# Shaping a minibinder for a DUF493 protein

Our target is a DUF493 domain-containing protein from Flavobacteriales, and the sequence here may be just one domain of it. The site is a mixed surface of strands, helices and loops that includes the C-terminal tail.

The target sequence: MTPKENPEEFYSRFQEQLKESQEWPGPFMFKFIIRGDDQKVAKLREIFEGTDAKYKLKNSSKKTFVSVSFLATMKNPASVIDLYKKASAIEGIITL

Our starting binder, 64 residues in four helices: ESFSDLLKELKDVLKENGVSDELADFIKSIFSEESEPTVQRFFDNLVSQLKSGDKDKFKSIFAQ

Predicted starting complex, target first:
Amino acid sequence: MTPKENPEEFYSRFQEQLKESQEWPGPFMFKFIIRGDDQKVAKLREIFEGTDAKYKLKNSSKKTFVSVSFLATMKNPASVIDLYKKASAIEGIITL
Amino acid sequence: ESFSDLLKELKDVLKENGVSDELADFIKSIFSEESEPTVQRFFDNLVSQLKSGDKDKFKSIFAQ
């Protein structure tokens, strides 16, 4: 069984990767996949209300799934991690 | 040099883990629209979710 590292250790490593991937502040694209559910889309939009995010939806061929994208100017990697943590609490979400 | 090879591997890995054809094709189409650095991030994060204890989260999205 995998060790029970706390989520903060995972997000700390992700934060280091973000620092190395681009300059900050800078544009960052969040992308999530959920089963088509207006309430989950609304929850994601609420999470991103404090940002300048440009918002896009894309449906799968049978509309069973939806991709939700947010392109926002993010101050630093920590601010990206904060939004990932909030989004990850949504049941059945794939976070990319 | 294997951007198209990565997309093929992704689709096969998703199917082997019980991801429906519709969802696998959808994920592949999403990856295909992005640059290689972004696709690498998407791939790493998705594989991490598939390999960790996050499988229960995937059951919810796969349920029908």

Every structure and outcome here is computed, so experiments might tell a different story.

At the outset, binder helix 2 lies against the target's strands, helix 3 meets its tail, and helix 4 sits near target G92 and I94. We compare each mutant with the parent sequence, meaning the best design up to that point.

## 1. Binder positions 46 and 58

By the model's reckoning, L46→F/F58→I binds far more weakly than the parent sequence. Binder F58 rests against target I94, while L46 grazes I94 and L96. Neither new side chain holds a steady contact, and binder I61 lets go of target I33 and I34. Shape seems to matter here, since both replacements are still hydrophobic.

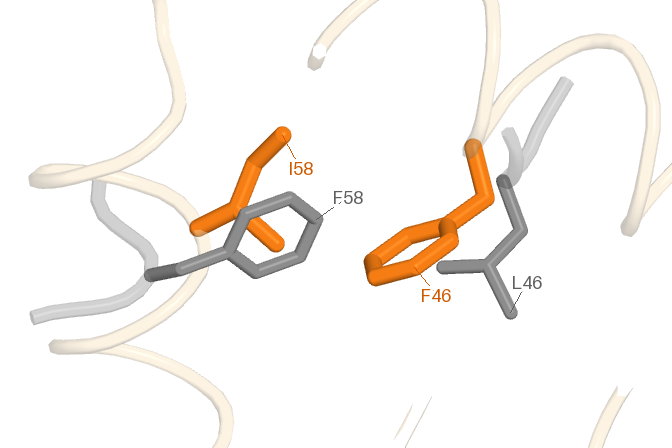
F58→I and L46→F, with the old binder laid onto the new pose, use gray for old side chains and orange for new; target residues, blue in these close-ups, are here too distant to draw. Only one of the repeated predictions is pictured each time, with dashes for its possible hydrogen bonds; the discussion ignores those that don't recur across predictions.

## 2. Binder positions 26, 34 and 42

I'd call F26→Y/E34→K/F42→I a big loser for predicted binding. Binder F26 nestles among target I33, K58, N59, S60, F65, V66 and S67. Binder F42 meets target M29, K31 and L96, and E34 only brushes the surface. The mutant has no reliable placement. Perhaps tyrosine's hydroxyl crowds a snug site, but we can't separate the replacements.

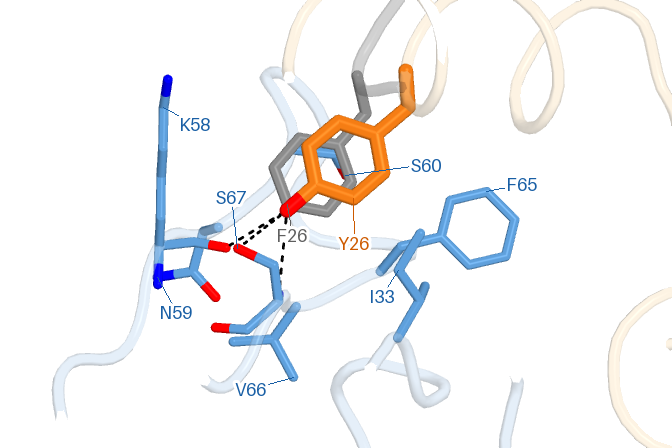
F26→Y is shown with target residues including I33, K58, F65 and S67.

## 3. Binder positions 46 and 48

Swapping in L46→M/S48→G is expected to leave us a weaker binder. M46 leans on target L96, which leucine only grazes, and position 48 trades a faint touch on target F10 for one on R13. These contacts don't explain the decline, though glycine's flexibility may unsettle helix 3.

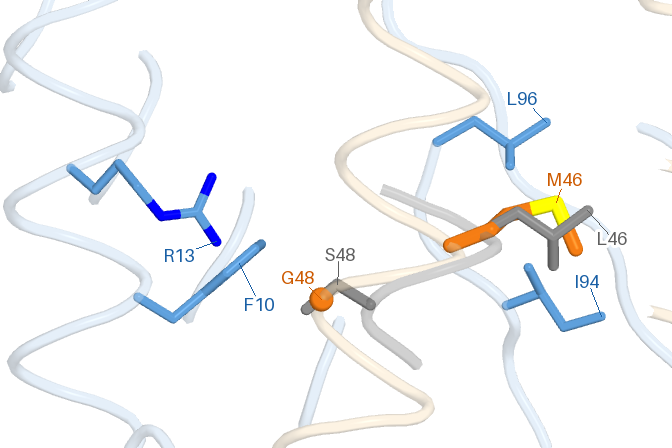
L46→M and S48→G appear with target F10, R13, I94 and L96.

## 4. Binder positions 22, 26, 41 and 46

The model rates E22→Y/F26→Y/R41→E/L46→R far below the parent sequence as a binder. Binder E22 hydrogen-bonds to the target loop at S60, K62 and T64, and R41 to the backbone of target M29 and L96. No dependable pose emerges. Glutamate cannot donate hydrogen bonds as arginine does, and R46 puts a charge near hydrophobic residues; either could contribute, as could the tyrosines.

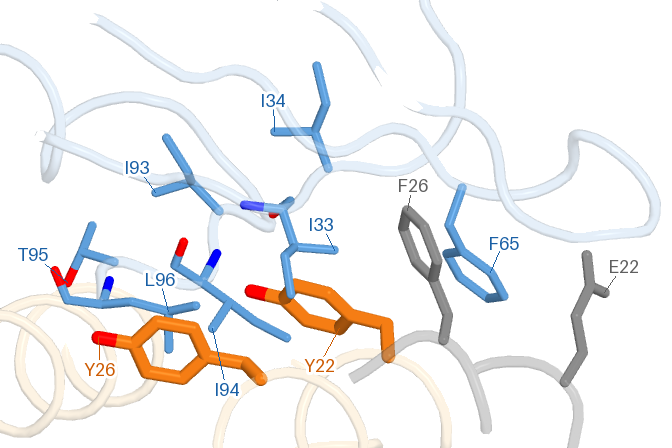
F26→Y and E22→Y are laid onto the earlier pose, near target residues including I33, F65 and I94.

## 5. Binder positions 29, 41, 57 and 63

I'd call S29→E/R41→L/K57→L/A63→Y a loser for modelled binding. E29 gains a salt bridge to target K58, and Y63 trades a backbone bond to target R35 for contact with G92. L57 holds nothing steadily, and L41 gives up arginine's backbone bonds and its contact with target F28. The binder shifts, pulling its F42 off target M29 and K31. The new salt bridge apparently can't make up for all that.

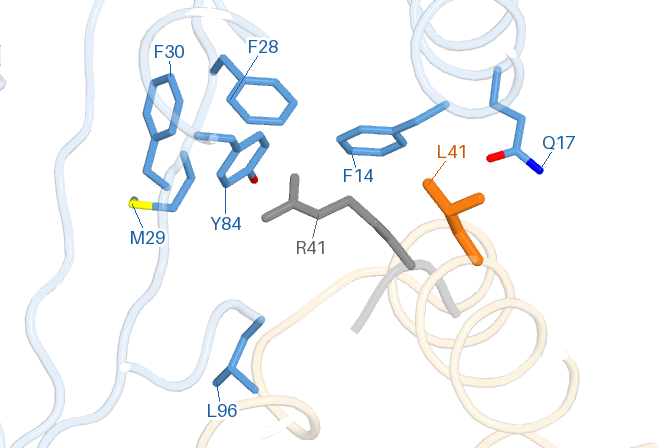
R41→L is shown with target residues including Q17, F28, M29 and L96.

## 6. Binder positions 22, 23 and 49

With E22→A/L23→I/Q49→D swapped in, we should expect a much weaker binder. In the parent sequence, L23 lies against target F65, and Q49 hydrogen-bonds to both the side chain and backbone of target T95. The mutant can't be placed with confidence. Alanine cannot make E22's side-chain bonds, and aspartate is shorter than glutamine and charged, so two polar attachments may fail together.

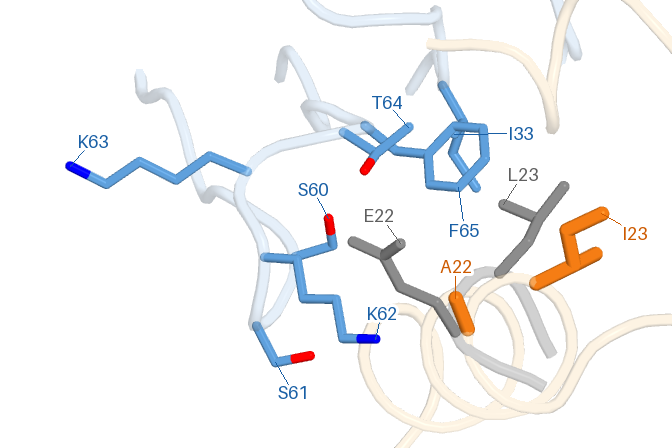
E22→A and L23→I are laid onto the earlier pose beside target I33 and the stretch from S60 to F65.

## 7. Binder positions 22, 42 and 49

By the model's reckoning, E22→L/F42→V/Q49→N is a far weaker binder than its parent sequence. Its position on the target is uncertain, so we have only the old contacts to reason from. Leucine cannot bond to the target's S60 loop as glutamate does, valine offers target M29, K31 and L96 less surface than phenylalanine, and asparagine shortens the reach toward target T95.

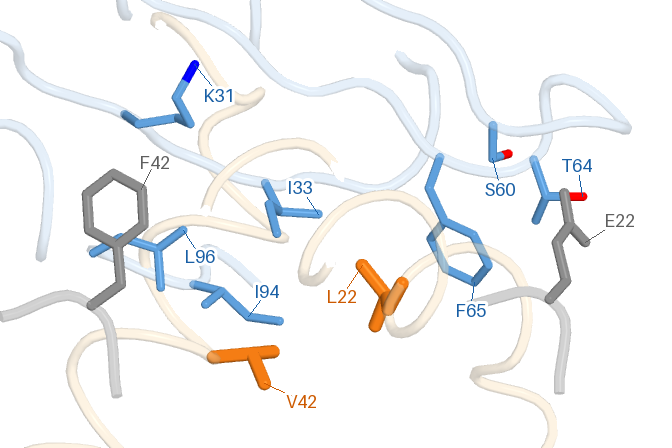
E22→L and F42→V are laid onto the earlier pose, with target residues including K31, S60, T64 and L96.

## 8. Binder positions 34, 42, 60 and 64

I'd call E34→V/F42→K/S60→T/Q64→V a heavy loser for predicted binding. V34 gains contact with target K31, while positions 60 and 64 stay marginal. K42 keeps target L96 but loses M29 and K31, and neighboring binder R41 loses its backbone bonds and its hold on target F28. I suspect the F42 ring supports this whole patch, and lysine may also repel target K31.

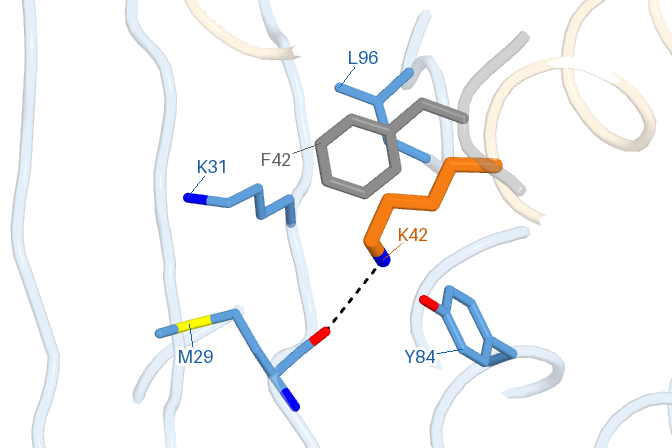
F42→K appears with target M29, K31, Y84 and L96.

## 9. Binder positions 26, 45 and 57

Swapping in F26→D/N45→F/K57→S is predicted to weaken binding sharply. The binder slides, and D26 bonds to the target loop from S60 to T64, where binder E22 loses contacts. Position 45 moves from target L96 to I94, and 57 loses its light touch. The new hydrogen bonds seem a poor trade for an aromatic ring spread across the strands.

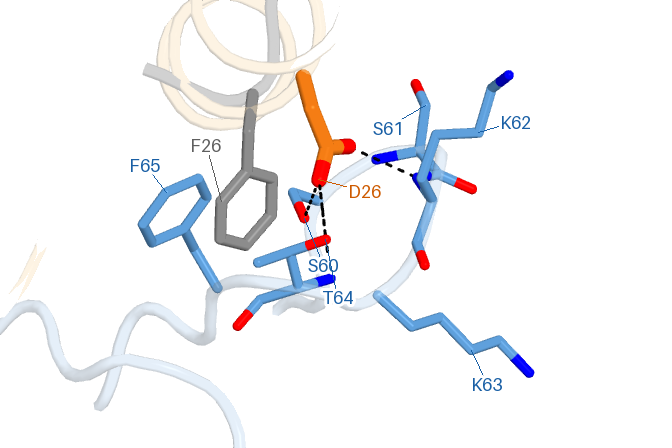
F26→D is shown with target S60 through F65, the old binder laid onto the new pose.

## 10. Binder positions 58 and 61

The model makes F58→L/I61→L a stronger binder than the parent sequence, and we carry both replacements forward. Position 58 moves from target I94 to I93. Position 61 keeps target I34, F65, G92 and I94, gives up I33, and adds R35, including a backbone hydrogen bond. Binder L46 also settles against target I94. Leucine branches farther from the backbone than isoleucine, which may help at 61, though the pair shares the credit.

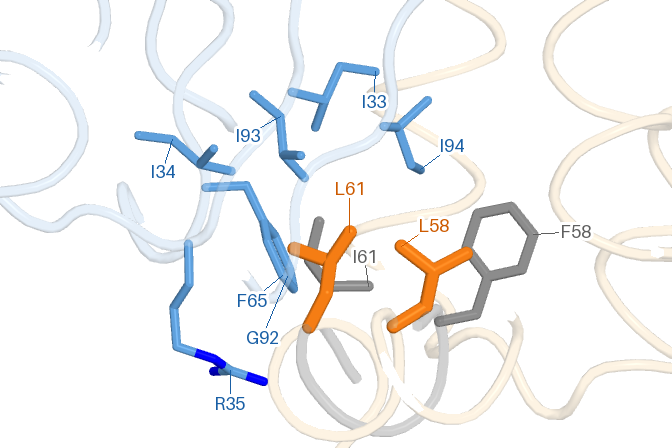
I61→L and F58→L appear with target residues including I34, R35, F65, I93 and I94.

## 11. Binder positions 51 and 57

I'd call K51→Q/K57→R roughly neutral for computed binding, so the parent sequence stays. Position 51 only skims the target's N-terminus with either side chain. R57 keeps lysine's backbone bond to target G92 and adds a bond to the backbone of I93. An extra hydrogen bond needn't pay, perhaps because water is an equally good partner.

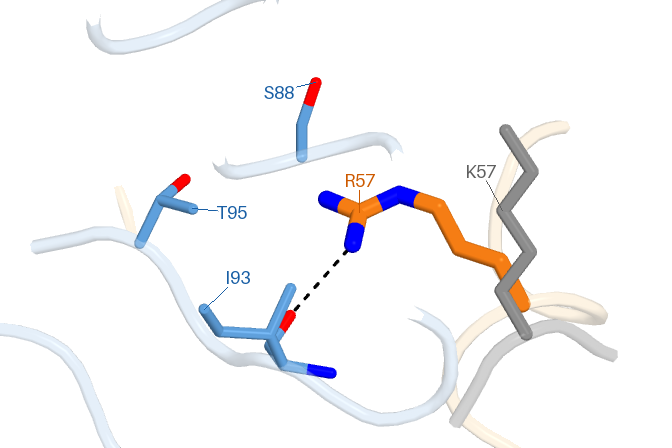
K57→R is shown with target S88, I93 and T95.

## 12. Binder positions 4, 6, 49 and 61

Putting in S4→P/L6→I/Q49→N/L61→V leaves a far weaker binder in the prediction. Positions 4 and 6 stay off the interface, though they could affect helix 1. N49 still hydrogen-bonds to target T95 but no longer lies snugly against it. V61 keeps target G92 and I94 while losing I34, R35 and F65. Both shorter side chains seem to lack reach.

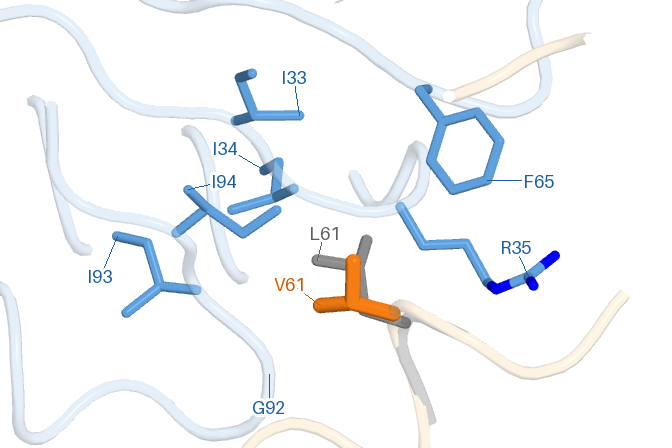
L61→V appears with target residues including I34, R35, F65, G92 and I94.

## 13. Binder positions 53, 54, 60 and 62

By the model's reckoning, G53→E/D54→Q/S60→N/F62→I binds more strongly, and it becomes our parent sequence. E53 newly brushes target K4, and Q54, like the aspartate, grazes P7. N60 keeps a backbone bond to target R35 but drops serine's bond to E91, and I62 loses phenylalanine's faint contacts. Binder E22 even loses its bonds to target S60 and K62. The contacts offer no clear reason for the gain.

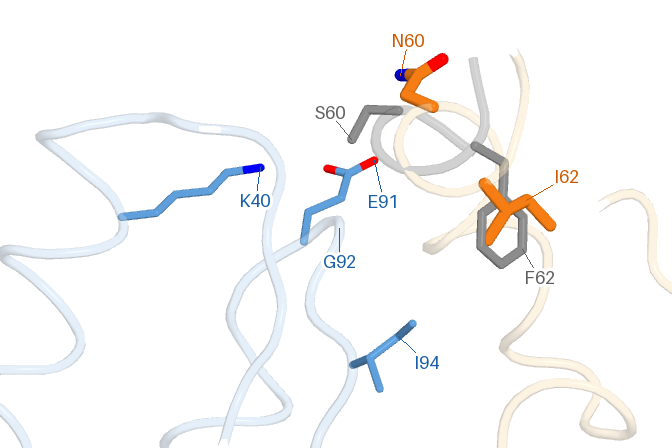
S60→N and F62→I are shown with target K40, E91, G92 and I94.

## 14. Binder positions 49, 57 and 58

I'd call Q49→L/K57→Q/L58→F a major loser for expected binding. L49 trades the hydrogen bonds to target T95 for contact with I94. Q57 bonds to the backbone of target S88 and I90 in place of G92. F58 touches only target I94, where leucine in this parent sequence also reaches G92 and I93. Losing the polar link to T95 is one plausible cause.

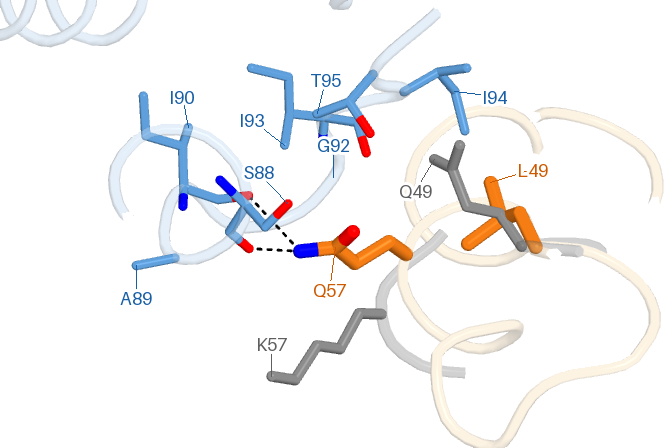
K57→Q and Q49→L appear with target residues including S88, I90, I94 and T95.

## 15. Binder positions 26, 46, 48 and 49

Swapping in F26→Y/L46→Q/S48→M/Q49→L is expected to leave a far weaker binder. By now binder L46 rests on target I94 and S48 on target F10, while F26 and Q49 keep their familiar partners. The model finds no convincing arrangement for the mutant. That has accompanied Y26 each time, but always alongside other suspects, here a polar residue at 46 and a nonpolar one at 49.

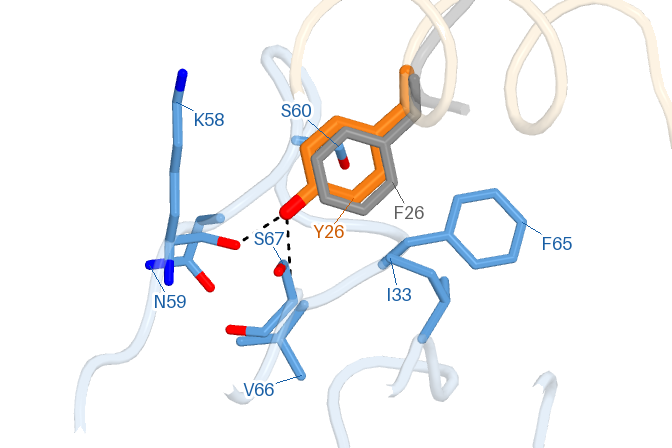
F26→Y is shown among target I33, K58, N59, S60, F65, V66 and S67.

## 16. Binder positions 22 and 48

The model finds E22→D/S48→V about as good a binder as the parent sequence, which we keep. D22 loses the hydrogen bond to target T64 and only skims K62, T64 and F65. V48 meets target F10 just as serine does. So E22's close contacts look dispensable here, unless valine compensates.

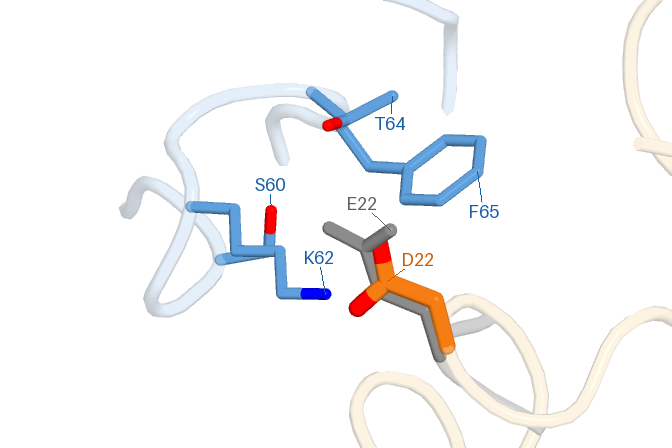
E22→D appears with target S60, K62, T64 and F65.

## 17. Binder positions 40, 52 and 57

I'd call Q40→E/S52→G/K57→R about neutral for predicted binding, and the parent sequence stands. Position 40 stays clear of the target, and G52 brushes target E5 as well as K4. R57 bonds to the backbone of target S88 and A89 in place of G92. Binder D44 gains a salt bridge to target R13, but binder L58 loses target G92 and I93, so the changes may cancel.

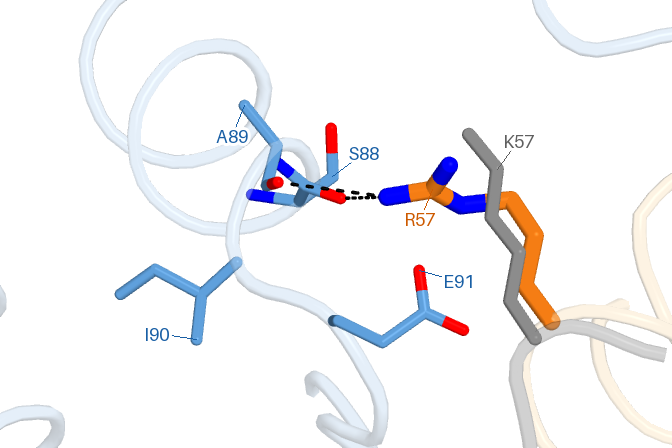
K57→R is shown with target S88, A89, I90 and E91.

## 18. Binder positions 9, 52 and 57

Swapping in E9→R/S52→G/K57→R is predicted to give a stronger binder, our new parent sequence. Position 9 has no steady contact before or after, and G52 again brushes target K4 and E5. R57 bonds to the backbone of target S88 and A89, at a helix end where a positive charge is welcome, and this time keeps G92 too. Only positions 9 and 40 differ from the previous mutant, so the advantage presumably arises indirectly.

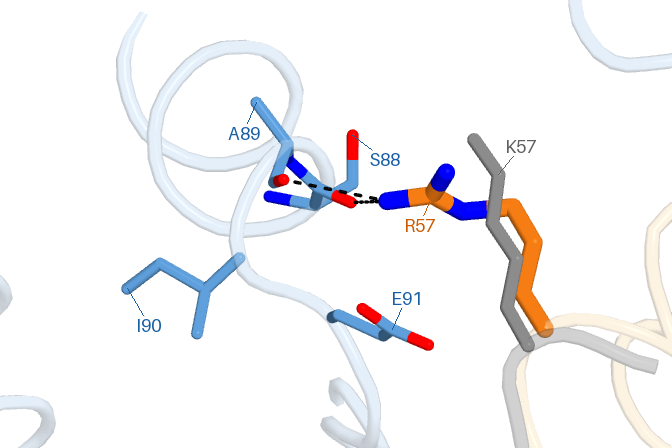
K57→R appears beside target S88 through E91.

## 19. Binder positions 41, 63 and 64

By the model's reckoning, R41→Y/A63→E/Q64→D binds far more weakly than the parent sequence. R41 lies against target F14 and F28 and bonds to the backbone of M29 and L96, whereas Y41 merely grazes L18 and F28. The backbone bond to target R35 passes from position 63 to 64. The binder shifts, and its N45 and L46 lose their footing, suggesting that arginine helps hold helix 3 in place.

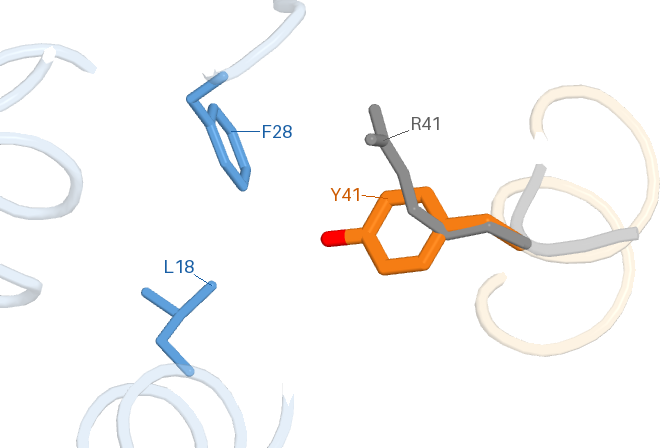
R41→Y is shown with target L18 and F28, the old binder laid onto the new pose.

## What the predictions favor

The best design overall is mutant 18, which combines E9→R/S52→G/G53→E/D54→Q/K57→R/F58→L/S60→N/I61→L/F62→I. It is predicted to bind far better than the start, with a confidently modelled interface.

Its sequence: ESFSDLLKRLKDVLKENGVSDELADFIKSIFSEESEPTVQRFFDNLVSQLKGEQKDRLKNLIAQ

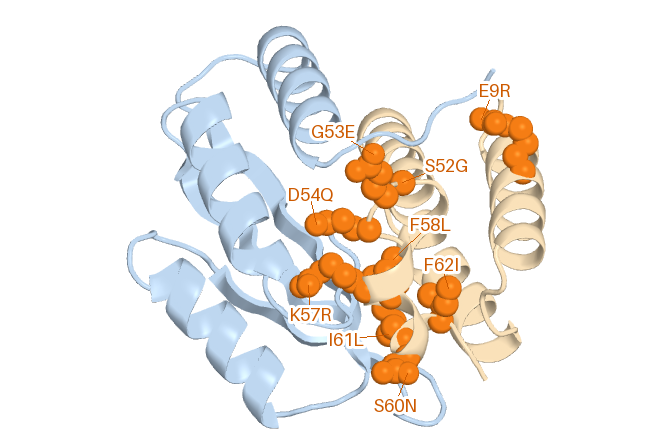
The final complex shows the target in pale blue, the binder in pale orange, and side chains that differ from the start as orange spheres.

Every mutant carries several replacements, so advice on single positions is inference. The predictions favor a well-fitted hydrophobic center: binder F26 and I30 on the strands around target I33 and S67, F42 against target M29, K31 and L96, and leucines at 46, 58 and 61 around target I94.

Around that center they favor long polar side chains: binder R41 for the backbone of target M29 and L96, and Q49 for target T95. Binder R57 suits the helix end at target S88 and A89, though it doesn't bring a gain in every setting. Binder E33 pairs with target K58, and the backbone at binder 60 and 63 meets target R35. There seems to be more freedom at binder 22, where aspartate is tolerated, and at 48, where valine is.

The predictions discourage tyrosine or aspartate at binder 26, smaller or charged residues at 42, replacing R41 or Q49, and shortening L61. Above all, they warn against buying a new hydrogen bond or salt bridge at the expense of the central packing.